The target is the DUF6974 domain-containing protein from Pseudomonadota.

Target sequence: MSDIFTSVVLVTFPSEVQYDNWLTKFKTFYNKKAIEFLSENGQISQRASRVWGDDVIRITIIWTYRDYDAYERCQKFHSQWGKVGGKYIAKASGYRGYEVWSDLDVISQG

Starting binder, 82 residues: MLVEAVRALLPYLDEDERAVVRHAVEVVADPRSSNQDAEDALDIAIYNLKFVPPPEDASPESRRARRRVIALLSELAPRYRQ

Predicted starting complex, target first:
């Protein structure tokens, strides 16, 4: 049974300048050592994508974790980023839940 | 002065810690940086050092330098708040 826990956040920015500033600082905050630390605490992946084909400046950030406890441990670090990055955003919407299917389940059965 | 004190401690940090702290010092030292850019760079370095532990094999000297860097950056950051 999969305990994989997923967090999705849509971030909307008021301007390209605010988005550029946010992204530059996001990359600095989430450096190699920080990502290794998150992985040791059960984070599986973290990916950010610019929303395409929209007049609104928006990104989607997707995290996956081994389980809910890993999410909670890692959230302590992610919340510190929120204190820095929050100055640059217009809106953020979050959605979280347990994974119900992955293509890796199919691939690994071979 | 505080910037110079942080720079003197860089050799005692590991490569990844040094990179994030050096970046913050470079932003603070650049007269073209806004106060917000300086505060953010300092906060990023502080949060990284506070929440990401040192390597298990870090020397006592490295661990002391790390704590000292956190203290110095924490003294610098308020100078850029409004």
């Amino acid at each position: 049974m999969s305990d994989i826990f997923t967090s999705v956040v849509l971030v909307t920015f008021p301007s390209e300048v605010q988005y550029d500033n946010w992204l530059t600082k996001f990359k600095t905050f989430y450096n190699k050592k920080a990502i290794e630390f998150l992985s040791e605490n059960g984070q599986i992946s973290q990916r950010a994508s610019r929303v395409w084909g929209d007049d609104v400046i928006r990104i989607t950030i997707i995290w996956t974790y081994r389980d809910y406890d890993a999410y909670e441990r890692c959230q302590k670090f992610h919340s510190q980023w929120g204190k820095v990055g929050g100055k640059y955003i217009a809106k953020a919407s979050g959605y979280r839940g347990y994974e119900v299917w992955s293509d890796l389940d199919v691939i690994s059965q071979g | 002065m505080l910037v110079e004190a942080v720079r003197a401690l860089l050799p005692y940090l590991d490569e990844d810690e040094r990179a994030v702290v050096r970046h913050a010092v470079e932003v603070v030292a650049d007269p073209r940086s806004s106060n917000q850019d300086a505060e953010d760079a300092l906060d990023i370095a502080i949060y990284n050092l506070k929440f990401v532990p040192p390597p298990e094999d870090a020397s006592p000297e490295s661990r002391r330098a790390r704590r000292r860097v956190i203290a110095l950056l924490s003294e610098l950051a308020p100078r850029y708040r409004q």

Every structure here, and every effect reported for a change, was computed with a structure prediction model rather than measured, so whether any of these designs really binds is unknown.

What was modeled in trial 1 was N48D, made on the starting binder, and it appeared to impair binding to the target. N48 sits on the binder's helix 3. Its side chain had made two hydrogen bonds, one to the backbone of the target's F29 and one to the target's N31. With aspartate in its place, only the bond to N31 remained. The two side chains are nearly the same size, so the swap mostly exchanged a neutral amide for a negative charge. A likely reason for the result is that one hydrogen bond was given up and no new contact came in return. The starting binder remained the current lead.

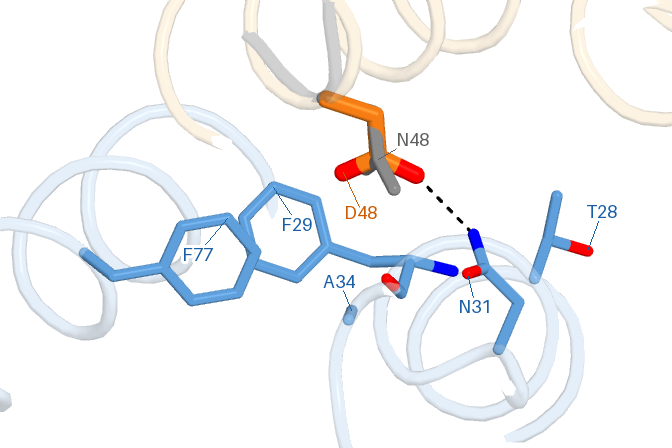
N48D on the binder, shown with T28, F29, N31, A34 and F77 of the target; the old side chain is gray, the new one orange and the target's residues blue. In every panel, a dashed line is a polar contact in that particular model; the text counts only contacts that most of the models share.

In trial 2 the change was F51I, and the predicted affinity for the target after it was reduced. F51 lies near the end of the binder's helix 3, where its ring rested against F77 and Q80 of the target. Isoleucine kept both of those neighbors and even reached a third, F37, so a count of contacts would not have foretold the loss. What did disappear was the aromatic ring. Perhaps a flat ring suits the surface around F77 better than a branched aliphatic chain does. Phenylalanine stayed at position 51.

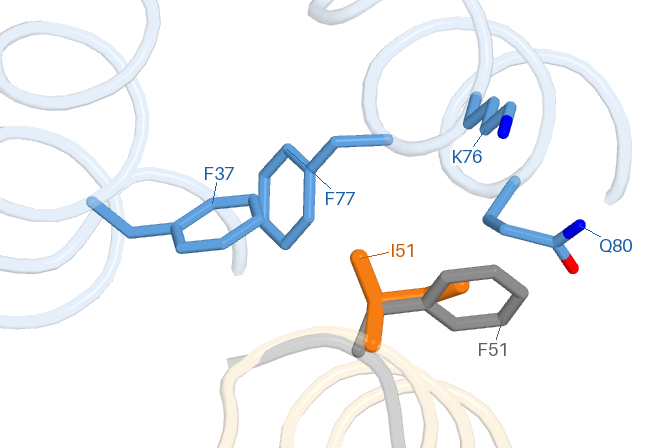
F51I on the binder, beside F37, K76, F77 and Q80 of the target.

For the V52Q variant, trial 3, binding to the target probably deteriorated. V52 is in the loop that follows the binder's helix 3, and it was nestled among K33, A34, F37 and F77 of the target, a mostly greasy set of neighbors. Glutamine kept its contact with K33 and F37 but lost A34 and F77. Elsewhere, the binder's R66 came near the target's K33, placing two positive charges close together. The simplest inference is that a polar amide is a poor match for a hydrophobic patch. Valine was kept.

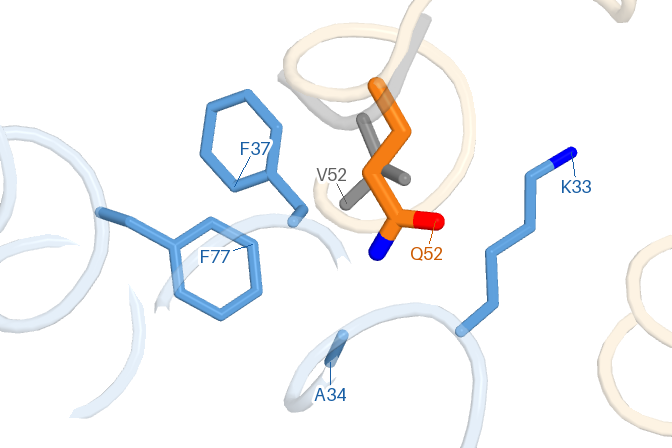
V52Q on the binder, with K33, A34, F37 and F77 of the target.

Trial 4 returned to the same loop position with V52F, which was predicted to weaken binding to the target by a large margin. The new ring touched the same four target residues as valine had: K33, A34, F37 and F77. The damage showed up nearby instead. The binder's N48 lost its hydrogen bonds to N31 and to the backbone of F29, and P53 came away from F37, while F51 picked up F37 and K76. The ring is much bulkier than valine, and it may have fitted only by pushing its neighbors out of place. The current lead was still the starting binder.

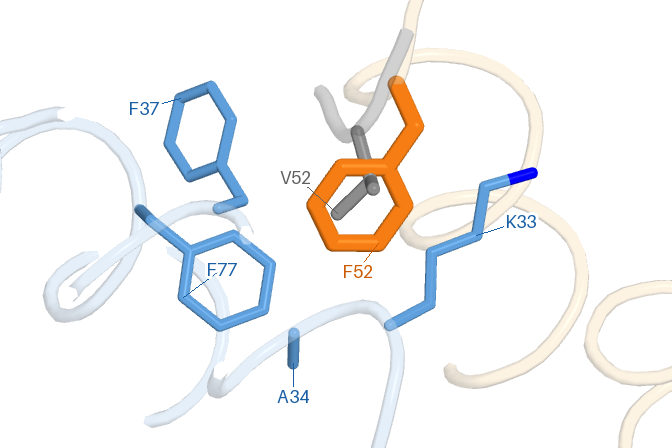
V52F on the binder, with K33, A34, F37 and F77 of the target.

In trial 5, the V20H variant's affinity for the target was seemingly far lower than that of the current lead. V20 is on the binder's helix 2 and had only a marginal contact with the target's N31. Histidine appeared to do more: it lay against T28 and N31 and formed a hydrogen bond to N31. Yet the binder's N48 lost its own hydrogen bond to N31, so one bond replaced another. That exchange alone doesn't account for so large a drop, and the contacts leave the rest unexplained. Valine stayed at position 20.

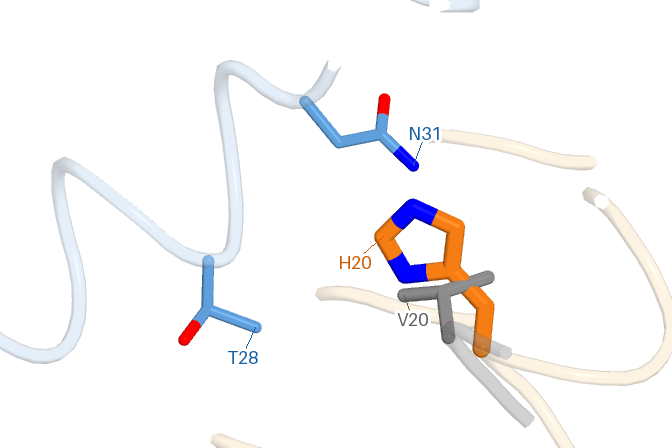
V20H on the binder, with T28 and N31 of the target.

The binder was altered in trial 6 by V52I, and its predicted grip on the target was thereby tightened. This was again the loop position facing K33, A34, F37 and F77, and isoleucine touched exactly those four residues, as valine had. No contact elsewhere was listed as gained or lost. The new side chain is greasy and branched like the old one, only slightly larger, so it may simply have filled the same space a little more fully, without the bulk of a phenylalanine ring. The current lead now carried I52, and the trials that follow were built on it.

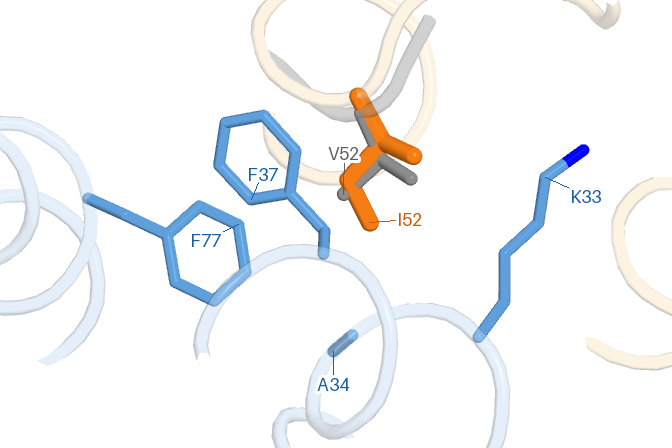
V52I on the binder, with K33, A34, F37 and F77 of the target.

What was modeled in trial 7 was D37Y, and it appeared to impair binding to the target severely. D37 sits near the start of the binder's helix 3, where its negative charge formed a salt bridge with the target's K25. Tyrosine carries no such charge, and the model could not settle on a reliable position for its side chain. The loss of an ion pair with a lysine is the likeliest cause, though the uncertain placement means little can be said about what the ring did instead. D37 was retained.

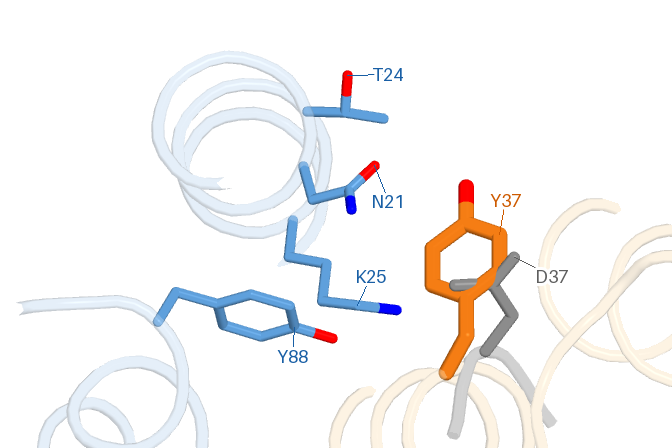
D37Y on the binder, with N21, T24, K25 and Y88 of the target.

In trial 8 the change was D40S, one turn further along helix 3, and the predicted affinity for the target was greatly reduced. D40 had been a busy residue: salt bridges with K25 and K87, a hydrogen bond to Y88, and contact with K25, V84 and Y88. Serine kept the hydrogen bond and still touched K25 and Y88, but both salt bridges and the contact with V84 were gone. The binder's Q36 moved against K87 and Y88, and D37 against K25, while Y47 lost K83. These new contacts evidently did not make up the difference, and the missing negative charge between two lysines is the probable reason. D40 stayed.

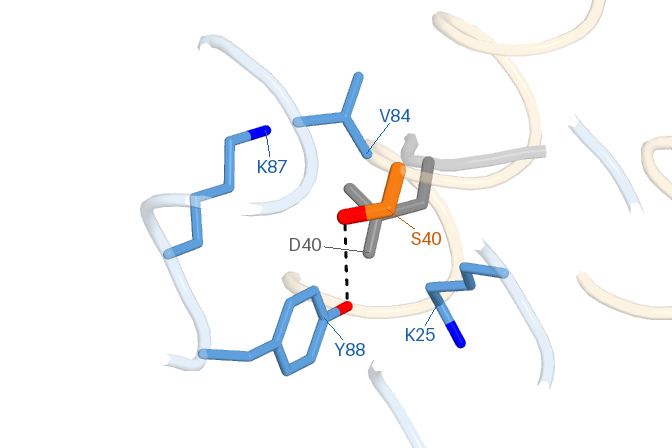
D40S on the binder, with K25, V84, K87 and Y88 of the target.

For the D14W variant, trial 9, binding to the target probably deteriorated. D14 lies in the loop just before the binder's helix 2 and formed a salt bridge with the target's K33. Tryptophan is far larger, yet it made only a marginal contact with that lysine. Size was no substitute for charge here, or so the contacts suggest: the aspartate's attraction to K33 was lost and little took its place. The current lead kept its aspartate.

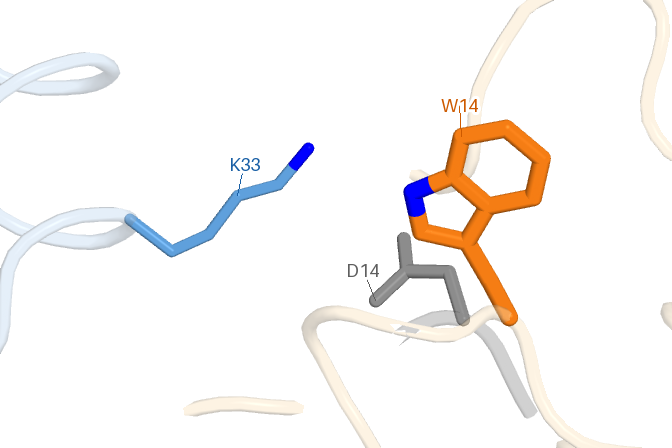
D14W on the binder, with K33 of the target.

Trial 10 tested I52A, which was predicted to weaken binding to the target by a wide margin. Position 52 is the loop residue set among K33, A34, F37 and F77. Alanine still reached K33 and F37 but no longer touched A34 or F77, and the binder's Y47 also lost its contact with K83. Alanine is hydrophobic, as isoleucine is, but much smaller. The plausible reading is that greasiness alone is not enough at this position, and that the side chain must also have the size to fill the space. I52 remained.

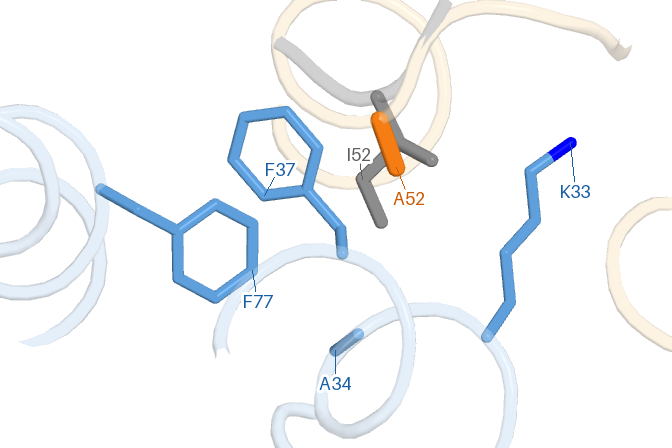
I52A on the binder, with K33, A34, F37 and F77 of the target.

In trial 11, the E17Q variant's affinity for the target, compared with that of the current lead, was seemingly lower. E17 is on the binder's helix 2 and made a salt bridge with K33 of the target. Glutamine has almost the same shape but no charge, and it was left with only a marginal contact with the lysine. The binder's D14 lost its salt bridge with K33 as well, so the result reflects two missing ion pairs rather than one. Removing negative charge around K33 is the likely cause. Glutamate was kept.

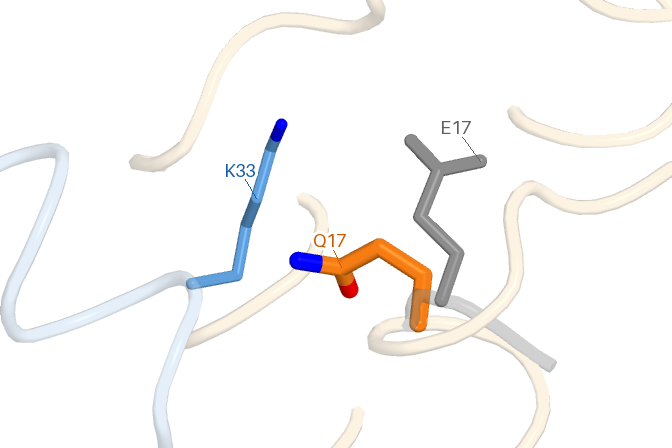
E17Q on the binder, with K33 of the target.

The binder was altered in trial 12 by I44Q, and its predicted grip on the target was thereby loosened, by a large amount. I44 sits in the middle of the binder's helix 3, in contact with K25, T28, F29 and V84 of the target. The glutamine could not be placed with any certainty, so no new contacts can be described. Isoleucine and glutamine are not very different in size, which points to polarity: a side chain that prefers water was put where a greasy one had met F29 and V84. The current lead kept I44.

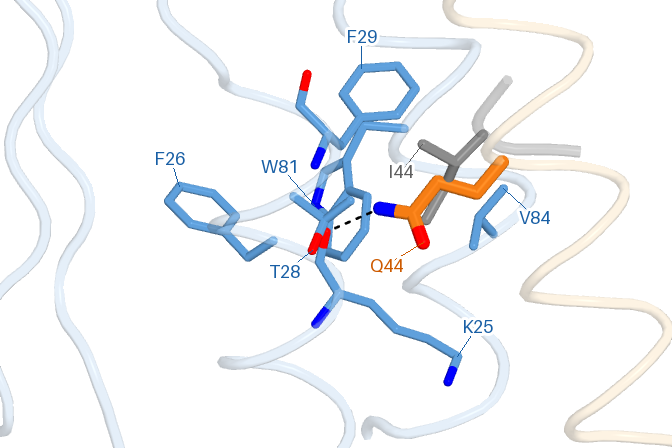
I44Q on the binder, with K25, T28, F29, V84 and nearby residues of the target.

What was modeled in trial 13 was D43L, and it appeared to leave binding to the target about the same. D43 is next to I44 on helix 3 but only grazed V84 of the target, and leucine did no more than that. The binder's Q36 did gain contacts, touching K87 and Y88 and forming a hydrogen bond to Y88, with no visible benefit to the prediction. A residue that hardly meets the target can plausibly be exchanged at little cost, even when a charge is traded for a greasy chain. The change was not carried forward.

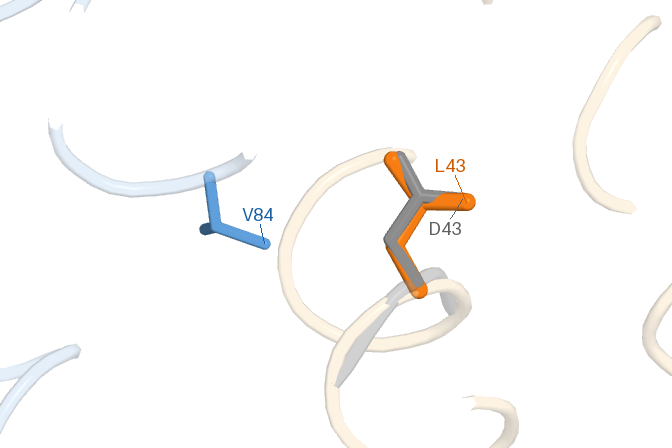
D43L on the binder, with V84 of the target.

In trial 14 the change was F51L, and the predicted affinity for the target after it was reduced. Leucine rested against F77 and Q80, the same two target residues that phenylalanine had touched. Elsewhere, the binder's Y47 lost K83. As with isoleucine at this position, an aliphatic side chain kept the listed neighbors and still fared worse, which fits the idea that the aromatic ring itself matters beside F77. F51 remained in place.

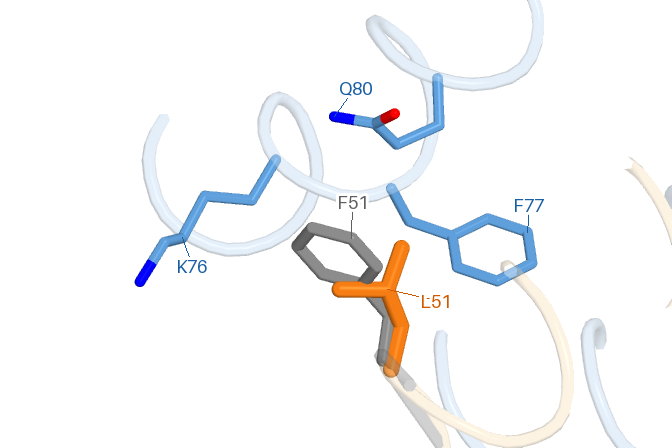
F51L on the binder, with K76, F77 and Q80 of the target.

For the I52R variant, trial 15, binding to the target probably deteriorated, and by a large amount. Arginine at this loop position kept contact with K33 and F37 but lost A34 and F77, and the binder's D14 lost its salt bridge with K33. A long, positively charged side chain had been placed in a greasy pocket with a lysine at its edge. Both its polarity and its charge were probably unwelcome there. Isoleucine stayed.

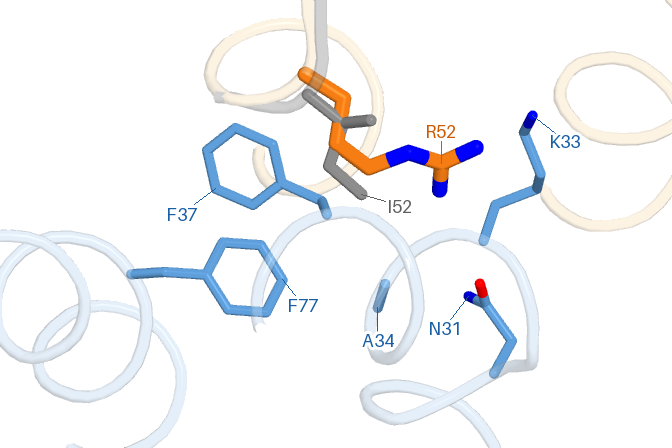
I52R on the binder, with N31, K33, A34, F37 and F77 of the target.

Trial 16 went back to helix 2 with E17A, which was predicted to weaken binding to the target strongly. Alanine made no steady contact with the target, so the salt bridge from position 17 to K33 was gone, and so was the one from D14. The binder's D16 formed a salt bridge with K33 instead, and F51 and Q36 gained K76 and Y88, but N48 lost its hydrogen bond to the backbone of F29. One new ion pair for two old ones is a poor trade, and that may be much of the reason. The current lead kept E17.

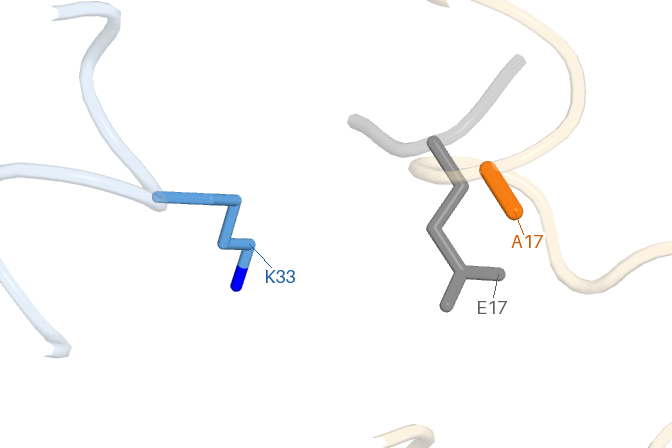
E17A on the binder, with K33 of the target.

In trial 17, the N48Y variant's affinity for the target was seemingly higher than that of the current lead. Tyrosine kept the hydrogen bond to N31, gave up the one to the backbone of F29, and lay against N31 and K33. Around it, the binder's D14 touched K33, and D16 formed two hydrogen bonds, one from its own backbone to N31 and one from its side chain to the backbone of K33. There were costs: I44 lost T28, and Y47 lost F29. Tyrosine is larger than asparagine yet still has a polar group, so it probably added contact area without sacrificing the bond to N31. Y48 joined I52 in the current lead.

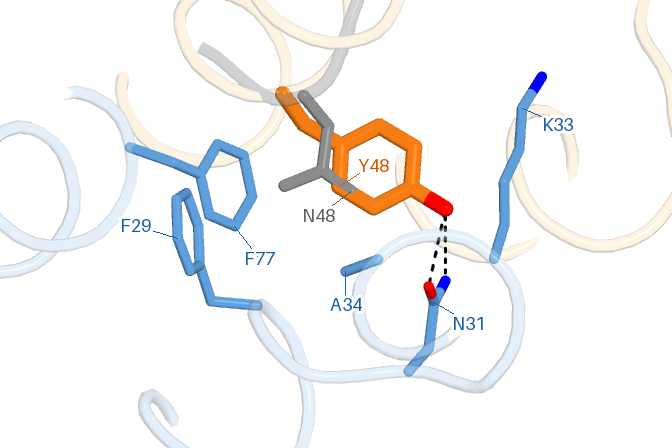
N48Y on the binder, with F29, N31, K33, A34 and F77 of the target.

The binder was altered in trial 18 by H23N, and its predicted grip on the target was thereby tightened. H23 is on helix 2 and only grazed T28 of the target, and asparagine did the same. The one other difference listed was a loss, with the binder's Y48 no longer resting against K33. Nothing in these contacts explains the gain, so it is best taken as a result without a known cause. N23 was carried forward along with Y48 and I52.

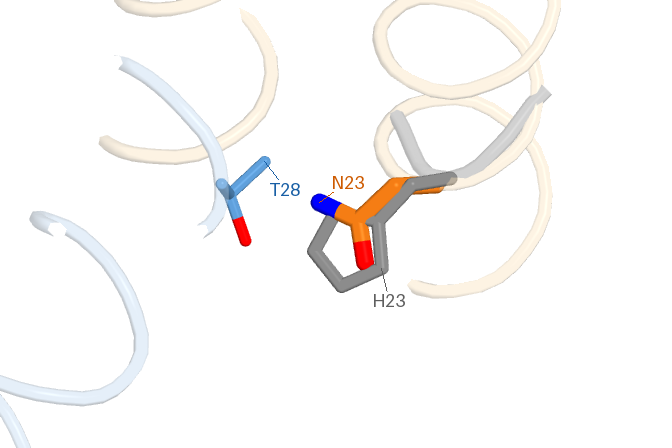
H23N on the binder, with T28 of the target.

What was modeled in trial 19 was F51W, and it appeared to leave binding to the target about the same. In the current lead, F51 touched F37, K76, F77 and Q80. Tryptophan kept all of these but F37. One aromatic side chain had replaced another, and the larger ring system seems to have served about as well as the smaller, without any gain from its extra size. The current lead kept F51.

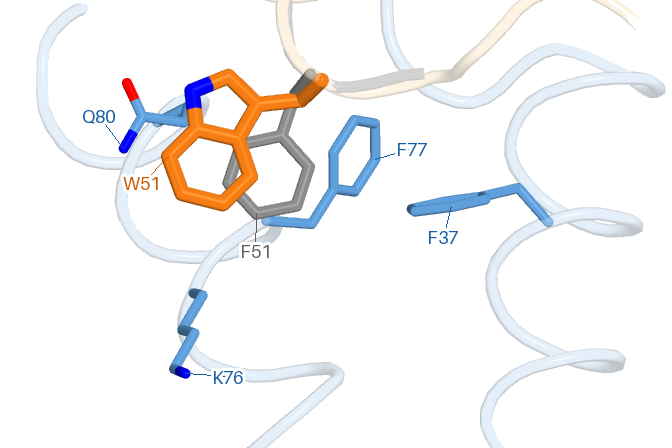
F51W on the binder, with F37, K76, F77 and Q80 of the target.

The best design overall was therefore the one reached in trial 18, which differs from the starting binder by H23N/N48Y/V52I. It was predicted to bind far better than the start, and its interface was modeled with confidence.

Final binder: MLVEAVRALLPYLDEDERAVVRNAVEVVADPRSSNQDAEDALDIAIYYLKFIPPPEDASPESRRARRRVIALLSELAPRYRQ

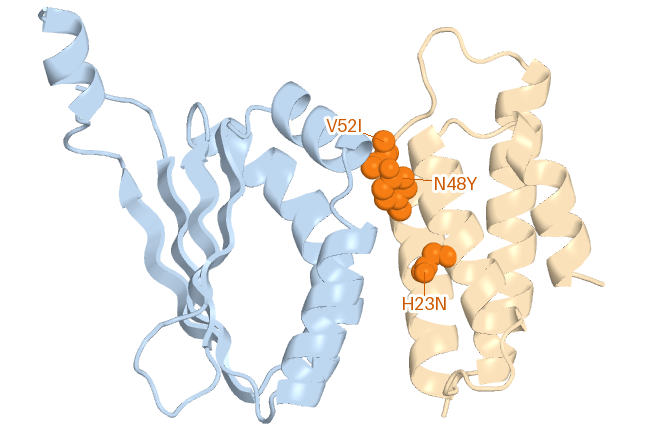
The whole final complex, with the target in pale blue, the binder in pale orange, and the side chains at positions 23, 48 and 52 as orange spheres.

Taken together, the predictions favor a binder that offers this target two things: negative charge for its lysines and well-fitted greasy side chains for the surface between them. On the binder, D37 and D40 answer K25 and K87, while D14 and E17 answer K33. Every replacement tried at these four positions removed the charge, and every one was predicted to be worse. E17 and D14 seem to depend on each other, since both changes at position 17 also cost D14 its salt bridge.

The greasy positions are more particular about shape. Position 52 favors a medium-sized branched chain, with isoleucine ahead of valine; alanine was too small, phenylalanine probably too bulky, and glutamine and arginine too polar. Position 51 favors an aromatic ring, with phenylalanine and tryptophan about equal and isoleucine and leucine behind. Position 44 favors isoleucine over glutamine. Position 48 favors tyrosine, which combines size with a hydrogen bond to N31, over asparagine or aspartate.

Some lessons are less certain. Asparagine at position 23 was favored for no visible reason, histidine at position 20 was strongly disfavored despite its new contacts, and position 43 tolerated leucine. D16, Y47 and P53 also touch the target but were never varied, so their importance rests on contacts alone. What the predictions advise against is stripping acids away from the lysines, placing polar or positively charged side chains among A34, F37 and F77, and trusting a gain in contacts as proof of a better design.